The binder covers a largely hydrophobic surface of a BspA-family leucine-rich repeat protein from Entamoeba. Aromatic and aliphatic side chains from the target's helices and loops form most of this patch, with polar and charged groups among them.

Target sequence: MQLGYNEIMIVSKYFEDINDFINLEMGVKRFQGNMERFHFNPIPLNQYSRKLFPNIETFHIYNEEDKIFKEGRIFKYVIWYDVSYSKYLEEKEEMNEYKNIEYTKYDRKKYGNTIPIEVNSLGINCFYECTSLQTINIPTSVIEIGDWCFYKCSSLISINIPSSITSFGHQGKEKNDMKNMKRNNKEVRK

Starting binder, a 63-residue minibinder: MTREEEYIEAAERLKKYLEENPGISSDFRELVEGFIKALENPQRYPPEILEANYELGELVLSQ

Structure prediction before any mutation:
């Protein structure tokens, strides 16, 4: 599919010189040719843009509402939007790679205090007010801990924060910034 | 200038392109909007996705 198809058709009606028309077509064709070398979609696709990327083998799904194409030689799907652990369990398939599996408060209530190895983040309030929690193992697959995740975990003795963590919500501040948690709740280590 | 700042700057140039070119098809506009959305989120995606959007965005701006 040529980019700007309607524009090309309109402009071609005003050309007085075949050379001007050919130069316009070459510009559009060059743009389309550059897309053909991509083996993945760098953006969400629609029926128009799908045709511009004819050689994709890995299909990236950036948002939950993205249109999914199963045609051609696509053999792998990469899901970038956050998927809850419970949703992941319902929908996982061999061809799917989930980049952001979140353990939510709901997941914790349903599946317990042992965080599965597949999880990449702990959601907002995930262990909020878990007053009987004494220890917790955070897998190295976890890179984010949400706000208030361990707030009011009053029995928590200590917590080893994996070095993989790049984002740590309010209760994840350094010891000095966590003084209320130290006094009334177990200390949360960074 | 950091590469992330360059992605964000490219997104702003593409937004200006869309403002200045109201006559493009809705399909092409949506394509360009996709490049902008990716480039505005440089912390979310690996470099190969961001670079693809940057390169395609530069092609749009060069025509």
């Amino acid at each position: 599919m040529q980019l700007g198809y309607n524009e090309i058709m309109i402009v071609s009606k005003y050309f007085e010189d075949i050379n001007d028309f050919i130069n316009l077509e070459m510009g559009v064709k060059r743009f389309q040719g550059n897309m053909e070398r991509f083996h993945f979609n760098p953006i969400p696709l629609n029926q128009y843009s799908r045709k511009l990327f004819p050689n994709i083998e890995t299909f990236h799904i950036y948002n939950e509402e993205d249109k999914i194409f199963k045609e051609g030689r696509i053999f792998k799907y990469v899901i970038w939007y956050d998927v809850s652990y419970s949703k992941y369990l319902e929908e996982k398939e061999e061809m799917n790679e989930y980049k952001n599996i979140e353990y939510t408060k709901y997941d914790r209530k349903k599946y317990g205090n042992t965080i599965p190895i597949e999880v990449n983040s702990l959601g907002i309030n995930c262990f909020y007010e878990c007053t009987s929690l004494q220890t917790i193992n955070i897998p190295t697959s976890v890179i984010e801990i949400g706000d208030w995740c361990f707030y009011k975990c009053s029995s928590l003795i200590s917590i080893n924060i994996p070095s993989s963590i790049t984002s740590f919500g309010h209760q994840g501040k350094e010891k000095n910034d966590m003084k209320n948690m130290k006094r009334n709740n177990k200390e949360v280590r960074k | 200038m950091t590469r992330e700042e360059e992605y964000i700057e490219a997104a702003e140039r593409l937004k200006k392109y869309l403002e200045e070119n109201p006559g493009i098809s809705s399909d092409f506009r949506e394509l360009v909007e996709g490049f902008i959305k990716a480039l505005e989120n440089p912390q979310r995606y690996p470099p190969e996705i961001l670079e693809a959007n940057y390169e395609l965005g530069e092609l749009v701006l060069s025509q």

None of these binders has been made or assayed, so every structure and binding effect here is a computed prediction.

The binder meets the target mainly through helices 2 and 3 and the loop between them. Helix 2 lies along target F31, I43 and Y48, the loop reaches Y62 and W80, and helix 3 runs from F40 and P42 back to F31. Substitutions always refer to the binder. Each design is built on and compared with the working design, the best one so far.

E30D with L59I leaves predicted binding essentially unchanged. In helix 2, the shorter aspartate loses the hydrogen bond that E30 makes to target N46, while in helix 3 isoleucine meets target F31 and N34 just as leucine does. The hydrogen bond seems dispensable here. The starting binder remains the working design.

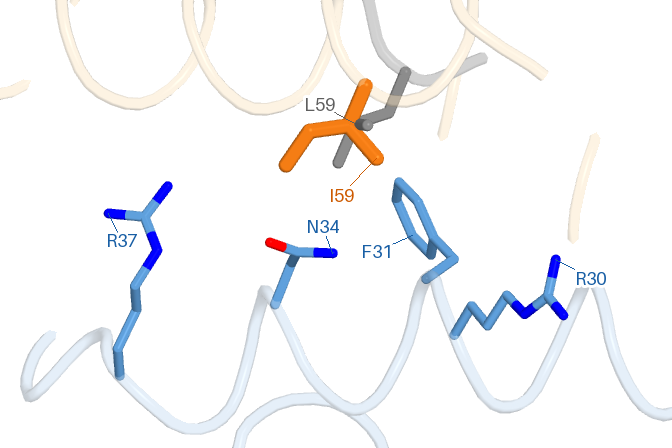
L59I beside target R30, F31, N34 and R37, with the old side chain gray, the new one orange and target residues blue. In every panel, a dashed line is a polar contact in that particular model; the description keeps to bonds found in a majority of the models.

Predicted affinity is lower with E48A and V60T, both in helix 3, and neither is kept. Position 48 only grazes target F40 before and after. V60 rests against target F31, but threonine, with a hydroxyl in place of a methyl, hardly reaches the ring. Binder N53 also loses its packing against target P42. Weaker hydrophobic contact is a plausible cause, though the two substitutions are not separated.

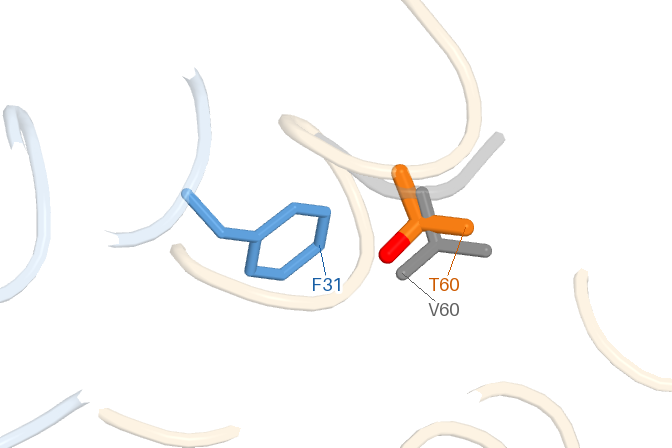
V60T next to target F31.

N53P, in the middle of helix 3, greatly reduces predicted binding and is dropped. The asparagine lies against target P42 and hydrogen-bonds to its backbone, whereas the proline variant cannot be placed reliably on the target. Proline cannot donate that bond and tends to kink helices, and either could explain the loss.

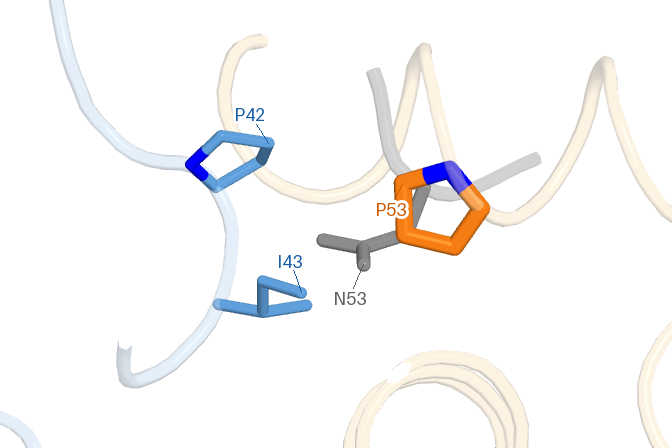
N53P laid onto the earlier design's pose, near target P42 and I43.

With A52V and E55A in helix 3, predicted binding is reduced, so the pair is set aside. A52 nestles among target F38, F40 and P42. Valine keeps F38 and P42 but loses F40, and the binder sits differently. Alanine at 55 gives up the salt bridge to target R37. Crowding by the branched valine, the missing charge, or both may be responsible.

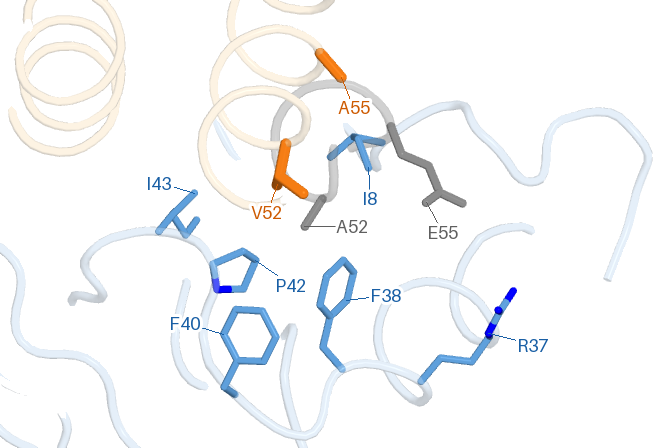
A52V and E55A with target R37, F38, F40 and P42.

L56E and S62T, also in helix 3, give a much lower predicted affinity and are discarded. No dependable binding mode emerges. In the working design, L56 sits among target M35, F38 and F53, while S62 merely brushes target R30. Burying a carboxylate among nonpolar groups is costly, which makes L56E the likelier cause.

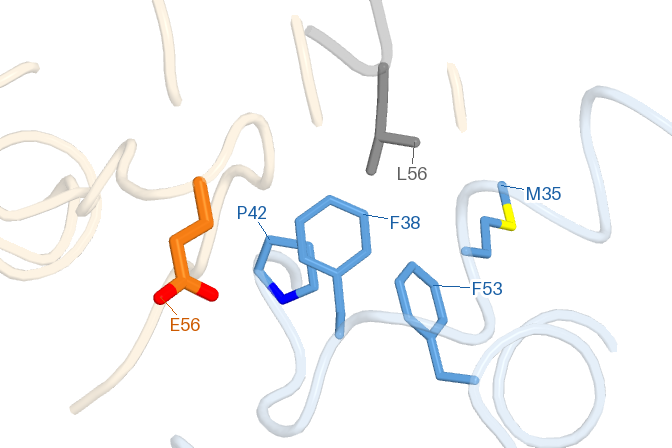
L56E laid onto the earlier design's pose, among target M35, F38, P42 and F53.

S25H makes no appreciable difference to predicted binding. The serine, in the loop before helix 2, has no persistent partner, and histidine reaches target L24. This peripheral contact apparently adds little, and the working design keeps serine.

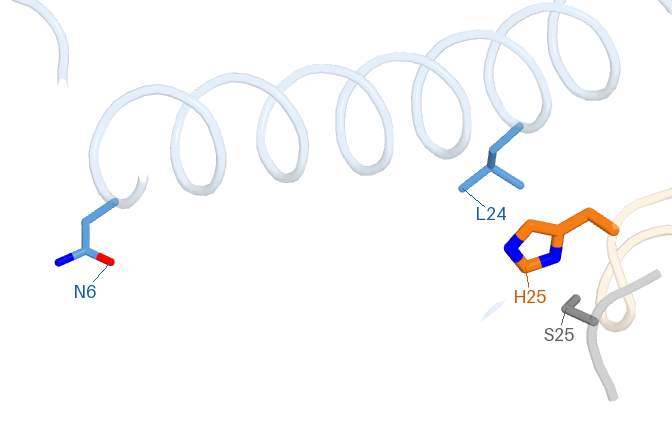
S25H near target N6 and L24.

Predicted binding is improved by A38I with N41Q. In helix 2, A38 has no lasting target contact, but the longer isoleucine reaches the ring of target Y62. Loop position 41 stays off the target with either amide. The added hydrophobic contact is a reasonable explanation, although neither substitution is tried alone. Both enter the working design.

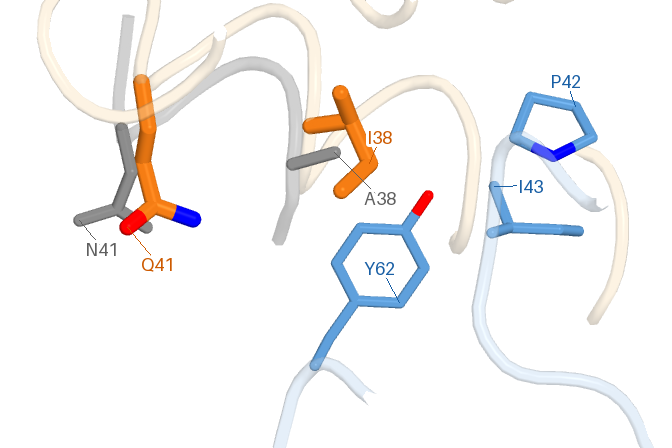
A38I and N41Q with target P42, I43 and Y62.

D27E with I38V, both in helix 2, lowers predicted affinity sharply and is not adopted. Position 27 lies against target Y48 with either acid. The shorter valine leaves target Y62 and only skims P42 and I43. Binder I49 also loses target W80, and binder N53 its packing against P42, so the disturbance extends beyond the substituted sites.

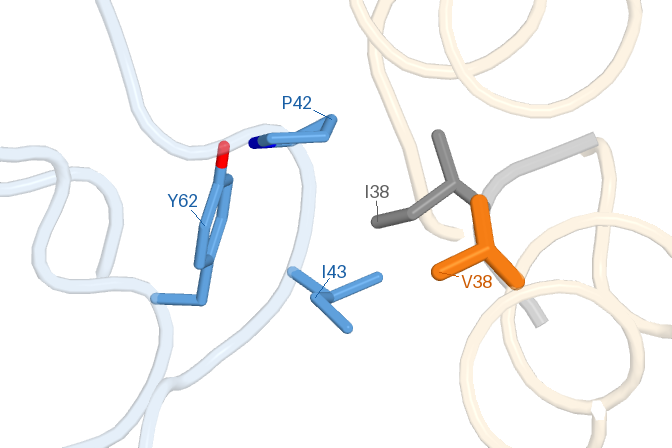
I38V near target P42, I43 and Y62.

F28H with R44K gives a higher predicted affinity, and both are carried forward. In helix 2, histidine gives up the contact between F28 and target F31. In the loop, R44 lightly touches target Y62, N63 and W80, and lysine grazes only W80. These diminished contacts do not explain the gain.

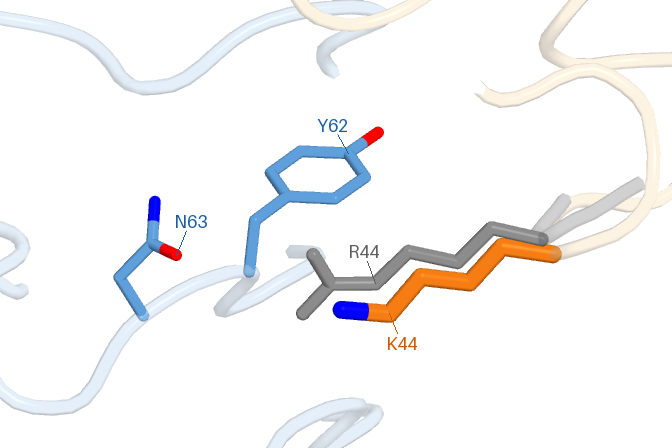
R44K near target Y62 and N63.

Combining I38V with L59Q leaves predicted binding about the same, and the working design stands. Valine trades target Y62 for I43, and glutamine keeps target F31 but loses N34. The binder shifts: its D27 leaves target Y48 for L52 and a salt bridge with K51, and its E30 takes over Y48. Binder Y45 and I49 lose target W80 and H60, respectively. Valine at 38 can therefore be tolerated, which casts suspicion on D27E in the earlier pair, though the surrounding sequence differs.

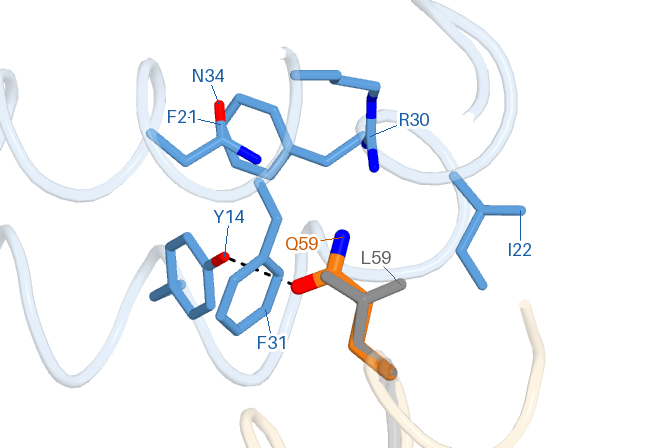
L59Q with the old binder laid onto the new pose, near target R30, F31 and N34.

Predicted affinity is far lower for L56I with V60I, and both are rejected. Position 56 moves from target F38 and F53 to I43, and position 60 from target F31 to F21. The displaced binder gains contacts, including a salt bridge from its K37 to target E65, but its E30, L31 and I49 lose target N46, L52 and H60, respectively. Both substitutions are hydrophobic, so side-chain shape probably matters on this face of helix 3.

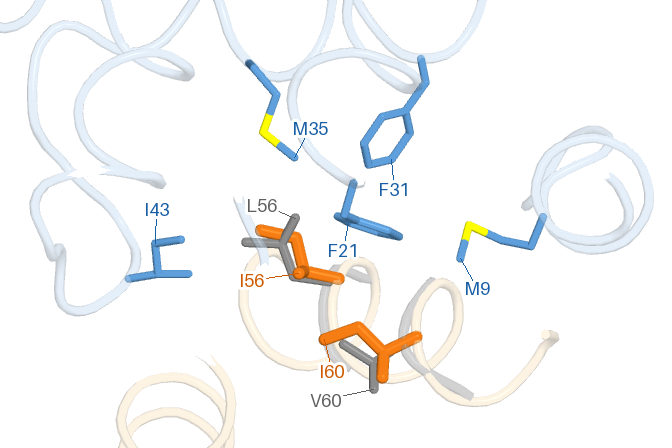
L56I and V60I with the old binder laid onto the new pose, near target F21, F31, M35 and I43.

S25M together with N53R strongly reduces predicted binding, and neither is retained. The variant has no reliable placement. Since S25 makes no stable contact and tolerates histidine, the arginine is more suspect: it is probably too long to reproduce the asparagine's fit and hydrogen bond at target P42.

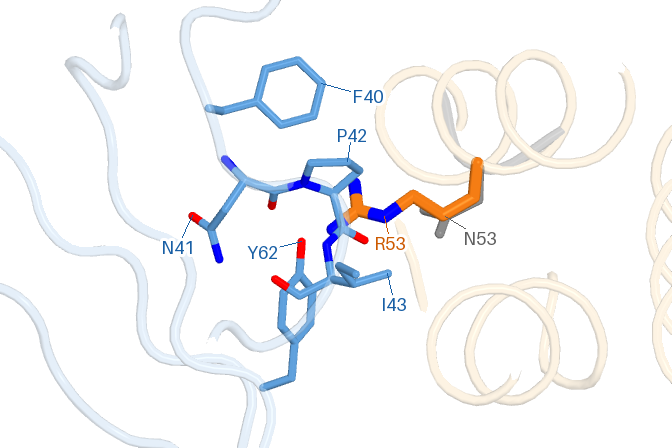
N53R laid onto the earlier design's pose, near target F40, N41, P42 and I43.

L50M improves predicted binding and joins the working design. Neither leucine nor methionine at this helix 3 position holds a contact with the target, so the contacts leave the gain unexplained. An effect on the binder's own packing is possible.

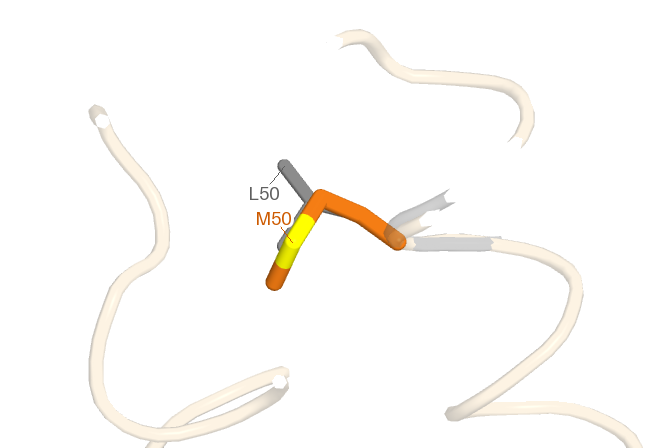
L50M, with no target residue close enough to be drawn.

For L56N alone, predicted affinity is much lower, so leucine stays. Where L56 fits among target M35, F38 and F53, the asparagine variant yields no trustworthy arrangement. Asparagine is similar in size but polar, suggesting that this site needs a hydrophobic side chain.

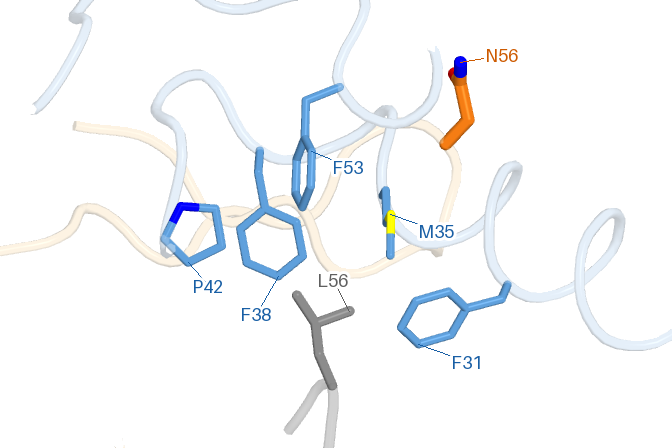
L56N laid onto the earlier design's pose, among target F31, M35, F38 and F53.

N53F with Q63W leaves predicted binding greatly reduced and is not kept. Again the binder's position is uncertain. Terminal Q63 only brushes target G27 and R30, whereas phenylalanine at 53 adds bulk and cannot hydrogen-bond to target P42. That loss fits the proline and arginine results, though the tryptophan may contribute.

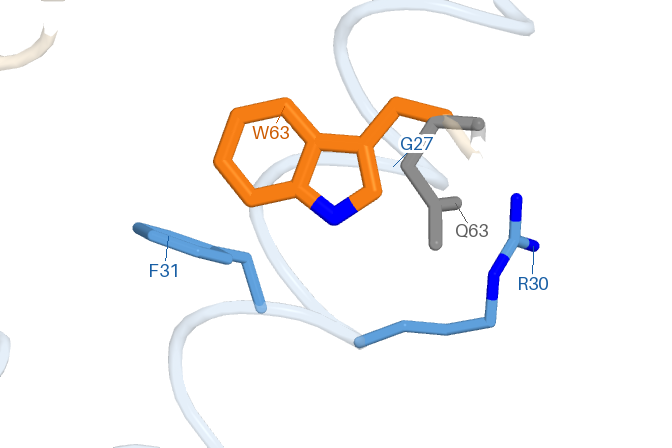
Q63W laid onto the earlier design's pose, near target G27, R30 and F31.

With L59W, predicted binding is effectively unchanged, and the working design keeps leucine. Tryptophan retains target F31 and N34 and extends to R30. Together with the isoleucine and glutamine variants, this suggests a roomy, permissive edge of the interface.

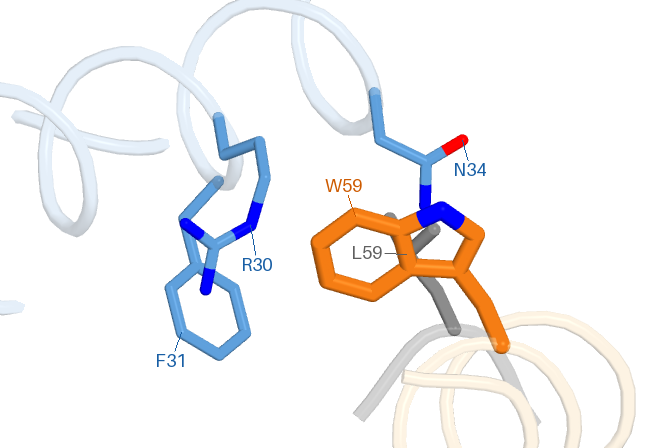
L59W against target R30, F31 and N34.

The best design overall carries F28H, A38I, N41Q, R44K and L50M. Its predicted affinity is much higher than the starting binder's, and its interface is modelled with confidence.

Final binder: MTREEEYIEAAERLKKYLEENPGISSDHRELVEGFIKILEQPQKYPPEIMEANYELGELVLSQ

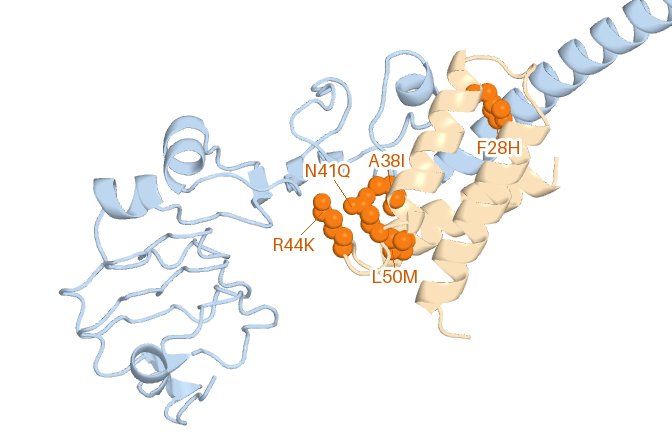
The final complex, with the target pale blue, the binder pale orange and side chains that differ from the start as orange spheres.

Against this target, the predictions favor a closely fitted helix 3. Binder position 56 calls for leucine against target M35, F38 and F53, and position 53 for asparagine, hydrogen-bonded to the backbone of target P42. On evidence from paired substitutions, they also favor a small alanine at 52, glutamate at 55 facing target R37, and valine at 60 against target F31.

Around that core, binder L31 and F35 cover target F31 and I43, and binder Y45, P46 and I49 cover the region of target Y62 and W80, although none of these five is varied. Isoleucine at 38 extends the nonpolar coverage, and methionine at 50 is preferred without a lasting target contact. Positions 25 and 59 appear tolerant, and extra contact there brings no clear predicted gain. The changes to avoid are polar or charged residues at 56, proline or bulky residues at 53 and, less certainly, isoleucines at 56 and 60 or glutamate at 27.